Mutating a nanobody against a tetratricopeptide repeat protein

The starting design is a nanobody that sits against the helices and adjoining loops of a tetratricopeptide repeat domain protein from Synechococcales, using all three CDR loops and part of its framework. Every structure here is model-generated, and every effect on binding is predicted by scoring those interfaces, not measured.

The target, possibly one domain of the full protein: MEAIRRDACLRNVRLEQLQEQIKRCDAVVEAFPDDPAPRNDRYLLHSLAGNDKAACQDLRQAAKLAKAIPAERLDPQLRSDLEVRQQLCDPAGPAGAPAP

The starting nanobody: EVQLVESGGGLVQPGGSLTLSCAASGSTSSIEVMAWYRQAPGKKRELVAGIFRSGRALYMDSVKGRFTISRDNAKNSVYLQMNSLRAEDTAVYYCTANNMSSRDVPGRRYWGQGTLVTVSS

Predicted complex (target, then binder):
Amino acid sequence: MEAIRRDACLRNVRLEQLQEQIKRCDAVVEAFPDDPAPRNDRYLLHSLAGNDKAACQDLRQAAKLAKAIPAERLDPQLRSDLEVRQQLCDPAGPAGAPAP
Amino acid sequence: EVQLVESGGGLVQPGGSLTLSCAASGSTSSIEVMAWYRQAPGKKRELVAGIFRSGRALYMDSVKGRFTISRDNAKNSVYLQMNSLRAEDTAVYYCTANNMSSRDVPGRRYWGQGTLVTVSS
């Protein structure tokens, strides 16, 4: 089996095969379980497929994983994307302390 | 509730062009993706193109290079520029938008009423 790329979830997406592309995202998330980026990618495909609960589950987990990464090591674009998308999934915002 | 209003369909000759427009109104703050589907007579509805809030776009293979989806987040609107139209592009085109689930409101996919595109000589 060839090594799984971190970005394979959104590489060469074919809309005719959206369900198969989501399965590829499953493999990427499983291969990189501590990386928030593959879950952010699967969120996009789930949202396109209309799987809104699965999309927001991925987003909440990606946000949780991102909190475990020091801010200077987290891709600033990914941090910004996660913040915006949290508002889409939870528009009132979670209760509690502000994000680090 | 989200309301979608499509426009721009019509009759066009092969090789011609059309621009479809769709405006979303109502509770639009949780929309990540807007998309175009089409359904030809006797065929299953198919996803033609989708665009995310960031502007990233995805297309079905048969329309790549001919169709361009674009989005104006400030207007909650999506557009489909269709060039080099072929007879097989004849279909009713539907605009869709998905709002994401929240604590109080389940996520839903909303559909417009459709706009007919006919490609015929």

Numbering is sequential along each chain, not an antibody scheme, and residues belong to the nanobody unless marked as the target's. In CDR1, Glu32 forms a salt bridge with target Arg85. In CDR2, Phe52 rests on target Leu44 and Leu48, while CDR3 lays Met100 against target Ser47, Cys56 and Leu88. Each design is built on and compared with the best so far, called the reference.

What does S101G+D104R do to CDR3? Ser101 grazes several target residues, including Asp52 and Cys56, and Asp104 has no steady partner. Predicted affinity is about unchanged, so the reference stays. Gly101 touches the target only lightly, and Arg104 finds no lasting contact either.

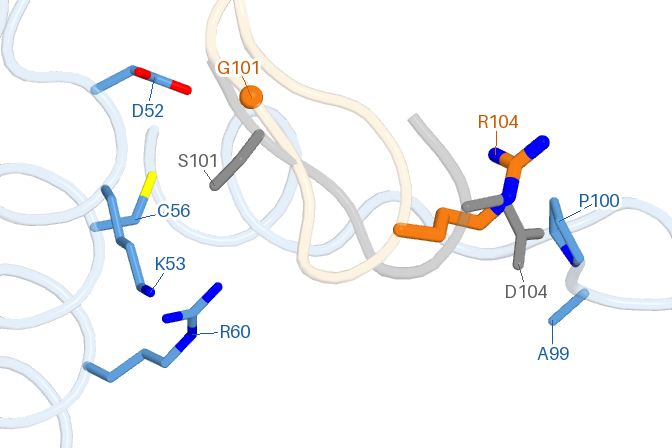
S101G+D104R near target Asp52, Lys53, Cys56 and Arg60, with old side chains gray, new ones orange and target residues blue. These views use one predicted model apiece and draw its polar contacts as dashes; the description keeps to bonds found in a majority of the models.

How about S101G+S102T, which pairs the same glycine with a change to the serine resting on target Pro91? This brings a predicted gain and becomes the reference. Thr102 keeps the proline contact, and neighboring Arg103 gains a salt bridge to target Asp90. Threonine's branched side chain may help settle the loop, though it is never tested without the glycine.

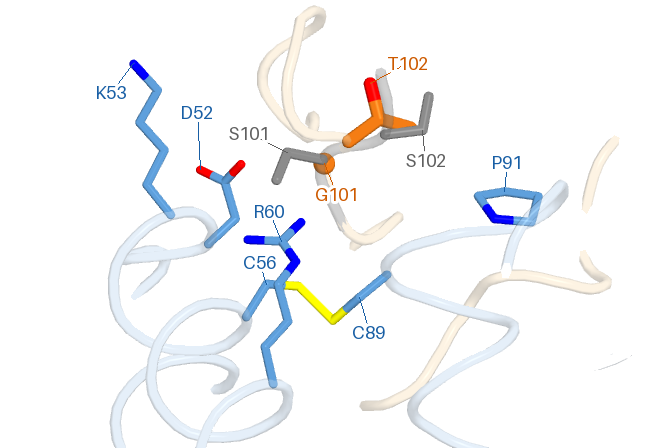
S101G+S102T with target Asp52, Cys56, Cys89 and Pro91.

Where does L58Q+N98D lead? Leu58 in CDR2 lies against target Val13 and Leu15, and Asn98 in CDR3 hydrogen-bonds to the backbone of target Ser47. Predicted affinity falls sharply, and the model cannot place the nanobody reliably. Glutamine may suit the oily patch poorly, and aspartate lacks asparagine's hydrogen-bond donor; either could be responsible.

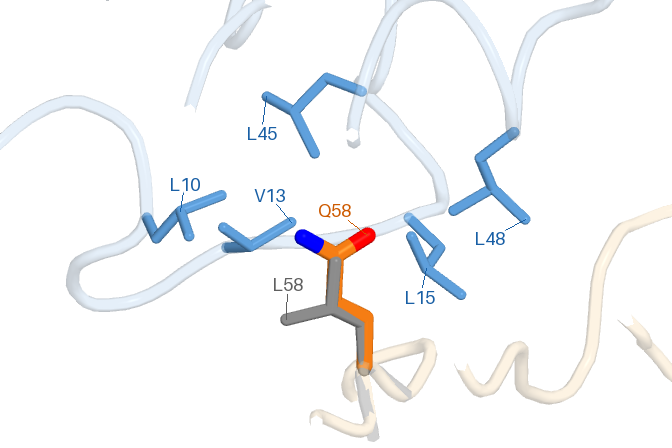
L58Q laid onto the earlier pose, with target Leu10, Val13, Leu15 and Leu48.

What happens with S54W, at a CDR2 serine that just brushes target Arg85? The result is a large predicted loss. Trp54 presses against target Val84, Arg85 and Leu88, but Met100 leaves target Ser47 and Cys56, and Arg103 stops packing against target Arg60. The bulky ring seems to make its contacts at the expense of CDR3.

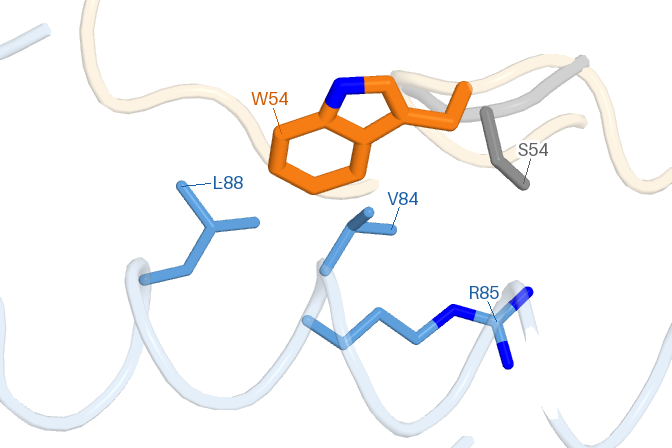
S54W with target Val84, Arg85 and Leu88, the old binder laid onto the new pose.

How does R103Y fare, replacing the CDR3 arginine that lies along target Arg60 and pairs with target Asp90? Predicted affinity falls. Tyr103 only skims that aspartate, and Met100 loses target Cys56. The salt bridge is probably worth more than relief from having two positive charges close together.

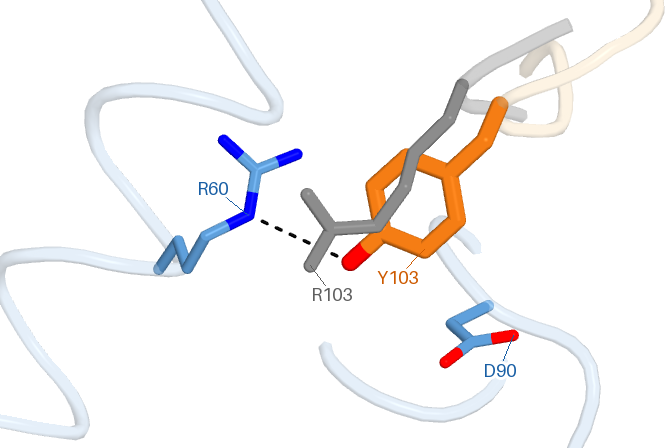
R103Y with target Arg60 and Asp90.

What comes of G50V+N98T? Gly50 in CDR2 lightly touches target Leu15 and Leu48, while Asn98 holds the backbone of target Ser47. A large predicted loss follows, with no dependable pose. Valine may crowd a tight space, or threonine may be too short to make the hydrogen bond.

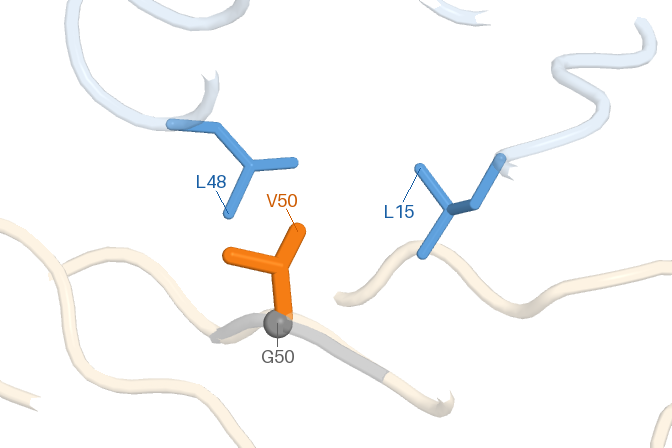
G50V laid onto the earlier pose, beside target Leu15 and Leu48.

What if L58W puts an aromatic ring where leucine meets target Val13 and Leu15? Predicted affinity falls steeply. The nanobody shifts, and Trp58 lands on the target's tail at Pro98, Ala99 and Pro100, while Val33, Arg56 and Met60 each lose a contact. The original patch apparently selects for size as well as hydrophobicity.

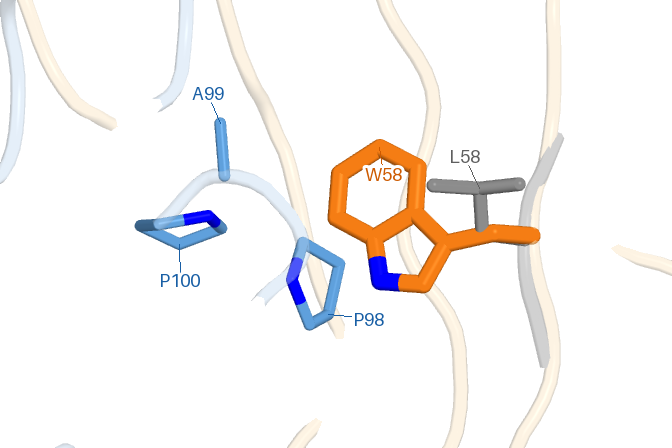
L58W with target Pro98, Ala99 and Pro100, the old binder laid onto the new pose.

How does the interface respond to E32N+M100G? Besides its salt bridge, Glu32 hydrogen-bonds to target Tyr43 and touches target Leu88, and Met100 sits among target Ser47, Asp52, Cys56 and Leu88. The predicted loss is large. In a shifted pose, Asn32 keeps the tyrosine bond but not the salt bridge, Gly100 makes only faint contact, and Asn98 loses its hydrogen bond. Lost charge and lost packing could both contribute.

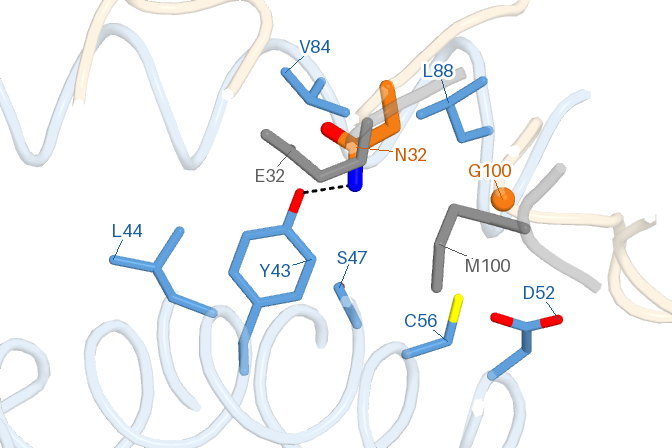
E32N+M100G with target Tyr43, Ser47, Asp52, Cys56 and Leu88.

What about R53F+T102E, where Arg53 in CDR2 grazes target Val84 and Leu88 and Thr102 rests on target Pro91? Predicted affinity falls a long way. Phe53 packs more fully against both of its neighbors, but Glu102 has no steady contact, and Arg103 lets go of target Arg60 and Asp90. A negative charge near that aspartate may unsettle CDR3, although the two mutations are not tested separately.

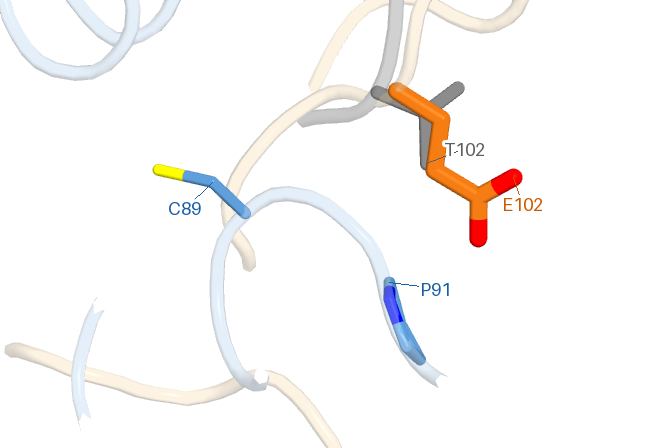
T102E with target Cys89 and Pro91.

What is the effect of N98I+R103G, which changes the partners of target Ser47 and Asp90? It gives a heavy predicted loss, and no convincing complex emerges. Isoleucine cannot supply the side-chain hydrogen bond, nor glycine the salt bridge, so CDR3 plausibly loses its hold at both places.

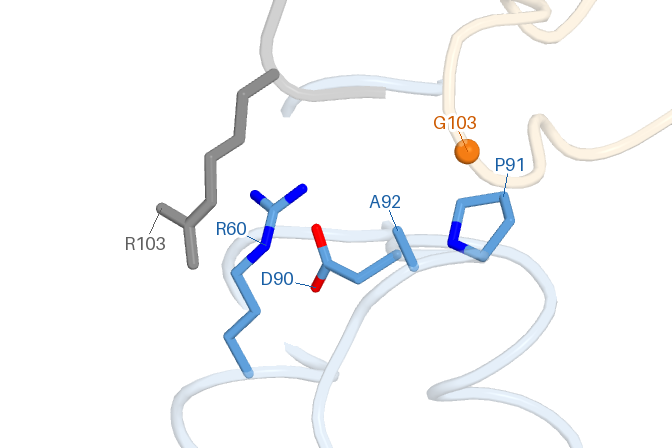
R103G laid onto the earlier pose, with target Arg60, Asp90 and Pro91.

Does T102Q, a lone change to the threonine on target Pro91, make a difference? It produces a predicted loss. Gln102 still reaches the proline, but Met100 parts from target Cys56 and Arg103 from target Arg60. A longer side chain here may displace its neighbors in the loop.

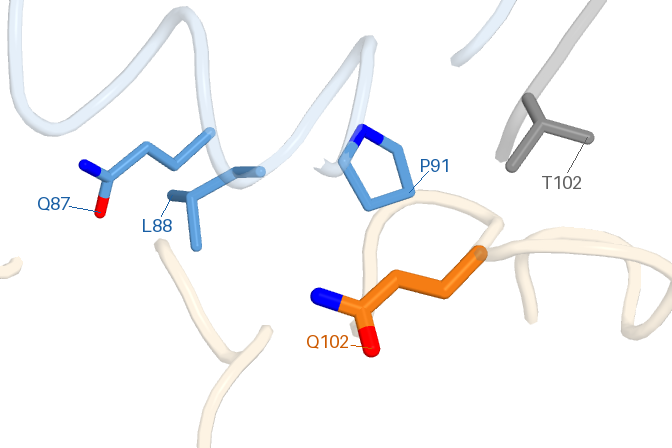
T102Q with target Gln87, Leu88 and Pro91, the old binder laid onto the new pose.

How does Y59F+N99T compare? Tyr59 in CDR2 skims target Val13, Arg14 and Leu15, and Asn99 in CDR3 has no steady contact. Predicted affinity rises, and both mutations join the reference. Phe59 makes a backbone-to-backbone hydrogen bond with target Leu15 and Thr99 brushes target Asp52, while Val33 loses target Ser47. The new bond involves no side chain, so a subtle reseating may explain the gain, but neither mutation can claim it alone.

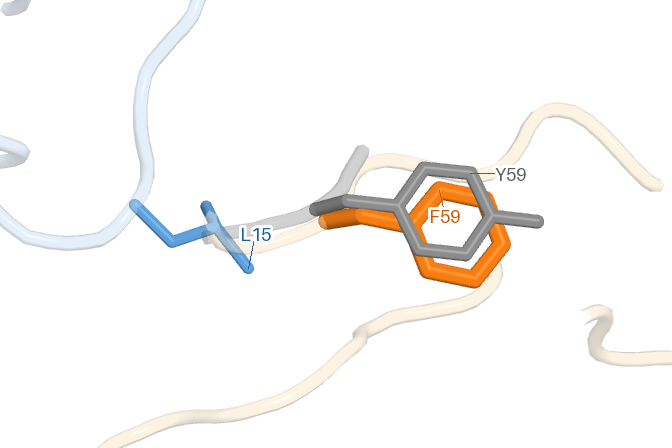
Y59F beside target Leu15.

What follows from G101Q, at a glycine whose backbone now hydrogen-bonds to target Asp52? Predicted affinity falls sharply. The backbone of Gln101 bonds to that of target Cys89 instead, Met100 loses target Cys56, and Thr102 leaves target Pro91. This turn of CDR3 probably needs a small residue.

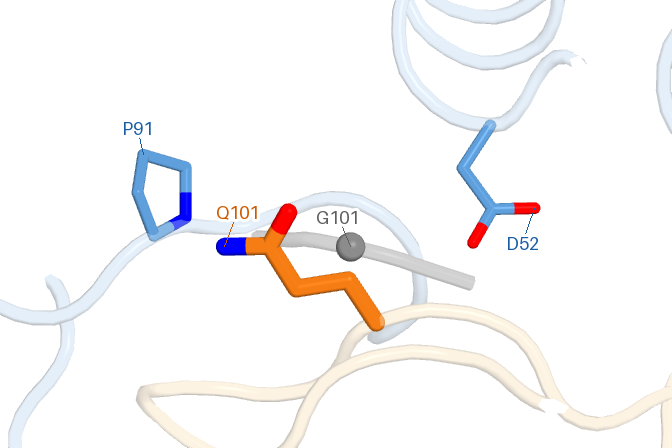
G101Q with target Asp52 and Pro91.

And E32V+M100Y, replacing the glutamate that holds target Tyr43 and Arg85 and the methionine against target Cys56 and Leu88? This design suffers a large predicted loss and has no trustworthy pose to inspect. Valine cannot make glutamate's polar bonds, and a rigid tyrosine ring may not fit where flexible methionine does.

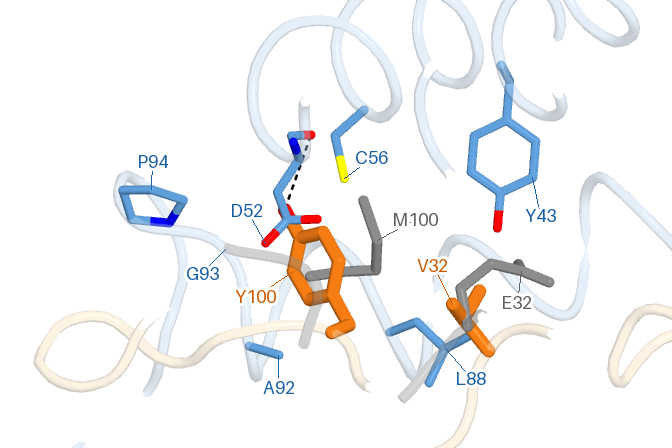
E32V+M100Y with target Tyr43, Asp52, Cys56 and Leu88.

What does S54D make of the serine's light contact with target Arg85? The answer is a predicted gain, and the mutation is carried forward. Asp54 forms a salt bridge with that arginine, despite the like charge of target Asp81 nearby. Glu32 packs more extensively, and Arg56 trades target Leu10 for a salt bridge with target Asp41. A compact, complementary charge seems to suit this site where tryptophan's bulk does not.

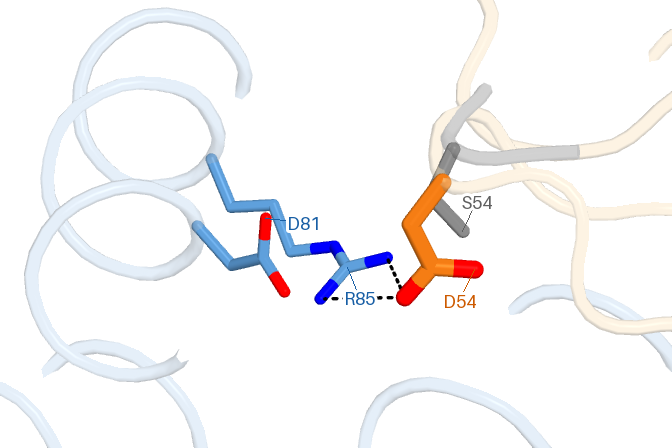
S54D with target Asp81 and Arg85.

How does E32T+F52W play out? Glu32 now touches target Tyr43, Leu44, Ser47, Arg85 and Leu88, and Phe52 covers target Leu44 and Leu48. Predicted affinity falls far below the reference. Trp52 keeps both leucines and adds a hydrogen bond to target Ser47, but Thr32 retains only target Leu88, and Arg56 loses its salt bridge. Losing the glutamate's network is a likely cause, though the larger ring may share the blame.

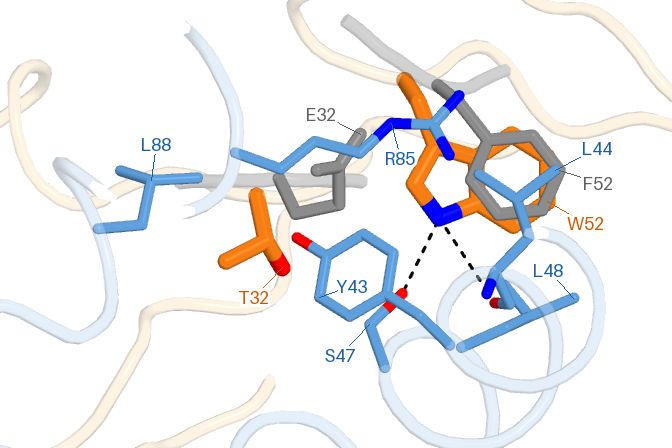
E32T+F52W with target Tyr43, Leu44, Ser47, Leu48, Arg85 and Leu88.

The best design overall is S54D+Y59F+N99T+S101G+S102T, with a confidently modelled interface and a large predicted gain over the start.

Its sequence: EVQLVESGGGLVQPGGSLTLSCAASGSTSSIEVMAWYRQAPGKKRELVAGIFRDGRALFMDSVKGRFTISRDNAKNSVYLQMNSLRAEDTAVYYCTANTMGTRDVPGRRYWGQGTLVTVSS

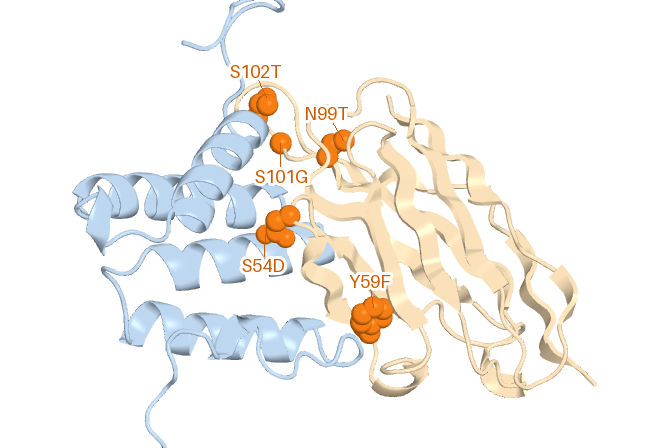
The whole final complex, with the target pale blue, the nanobody pale orange and side chains that differ from the start as orange spheres.

For this target, the predictions favor snug hydrophobic packing flanked by matched charges. Phe52 covers target Leu44 and Leu48, a medium-sized Leu58 fits target Val13 and Leu15, and flexible Met100 reaches target Cys56 and Leu88. Acidic side chains at 32 and 54 meet target Arg85, while arginines at 56 and 103 can pair with target Asp41 and Asp90, though the latter bridge is not evident in the final model. The preferred designs also keep Asn98 bonded to the target backbone, a small residue at 101 and a compact one at 102, with Phe59 and Thr99 favored as a pair.

The predictions argue against tryptophan at 54 or 58, long side chains at 101 or 102, and giving up Arg103. Every design that replaces Glu32, Asn98 or Met100 shows a large predicted loss, although each carries a second mutation. Above all, they disfavor a new local contact that comes at the cost of pulling CDR3 out of place.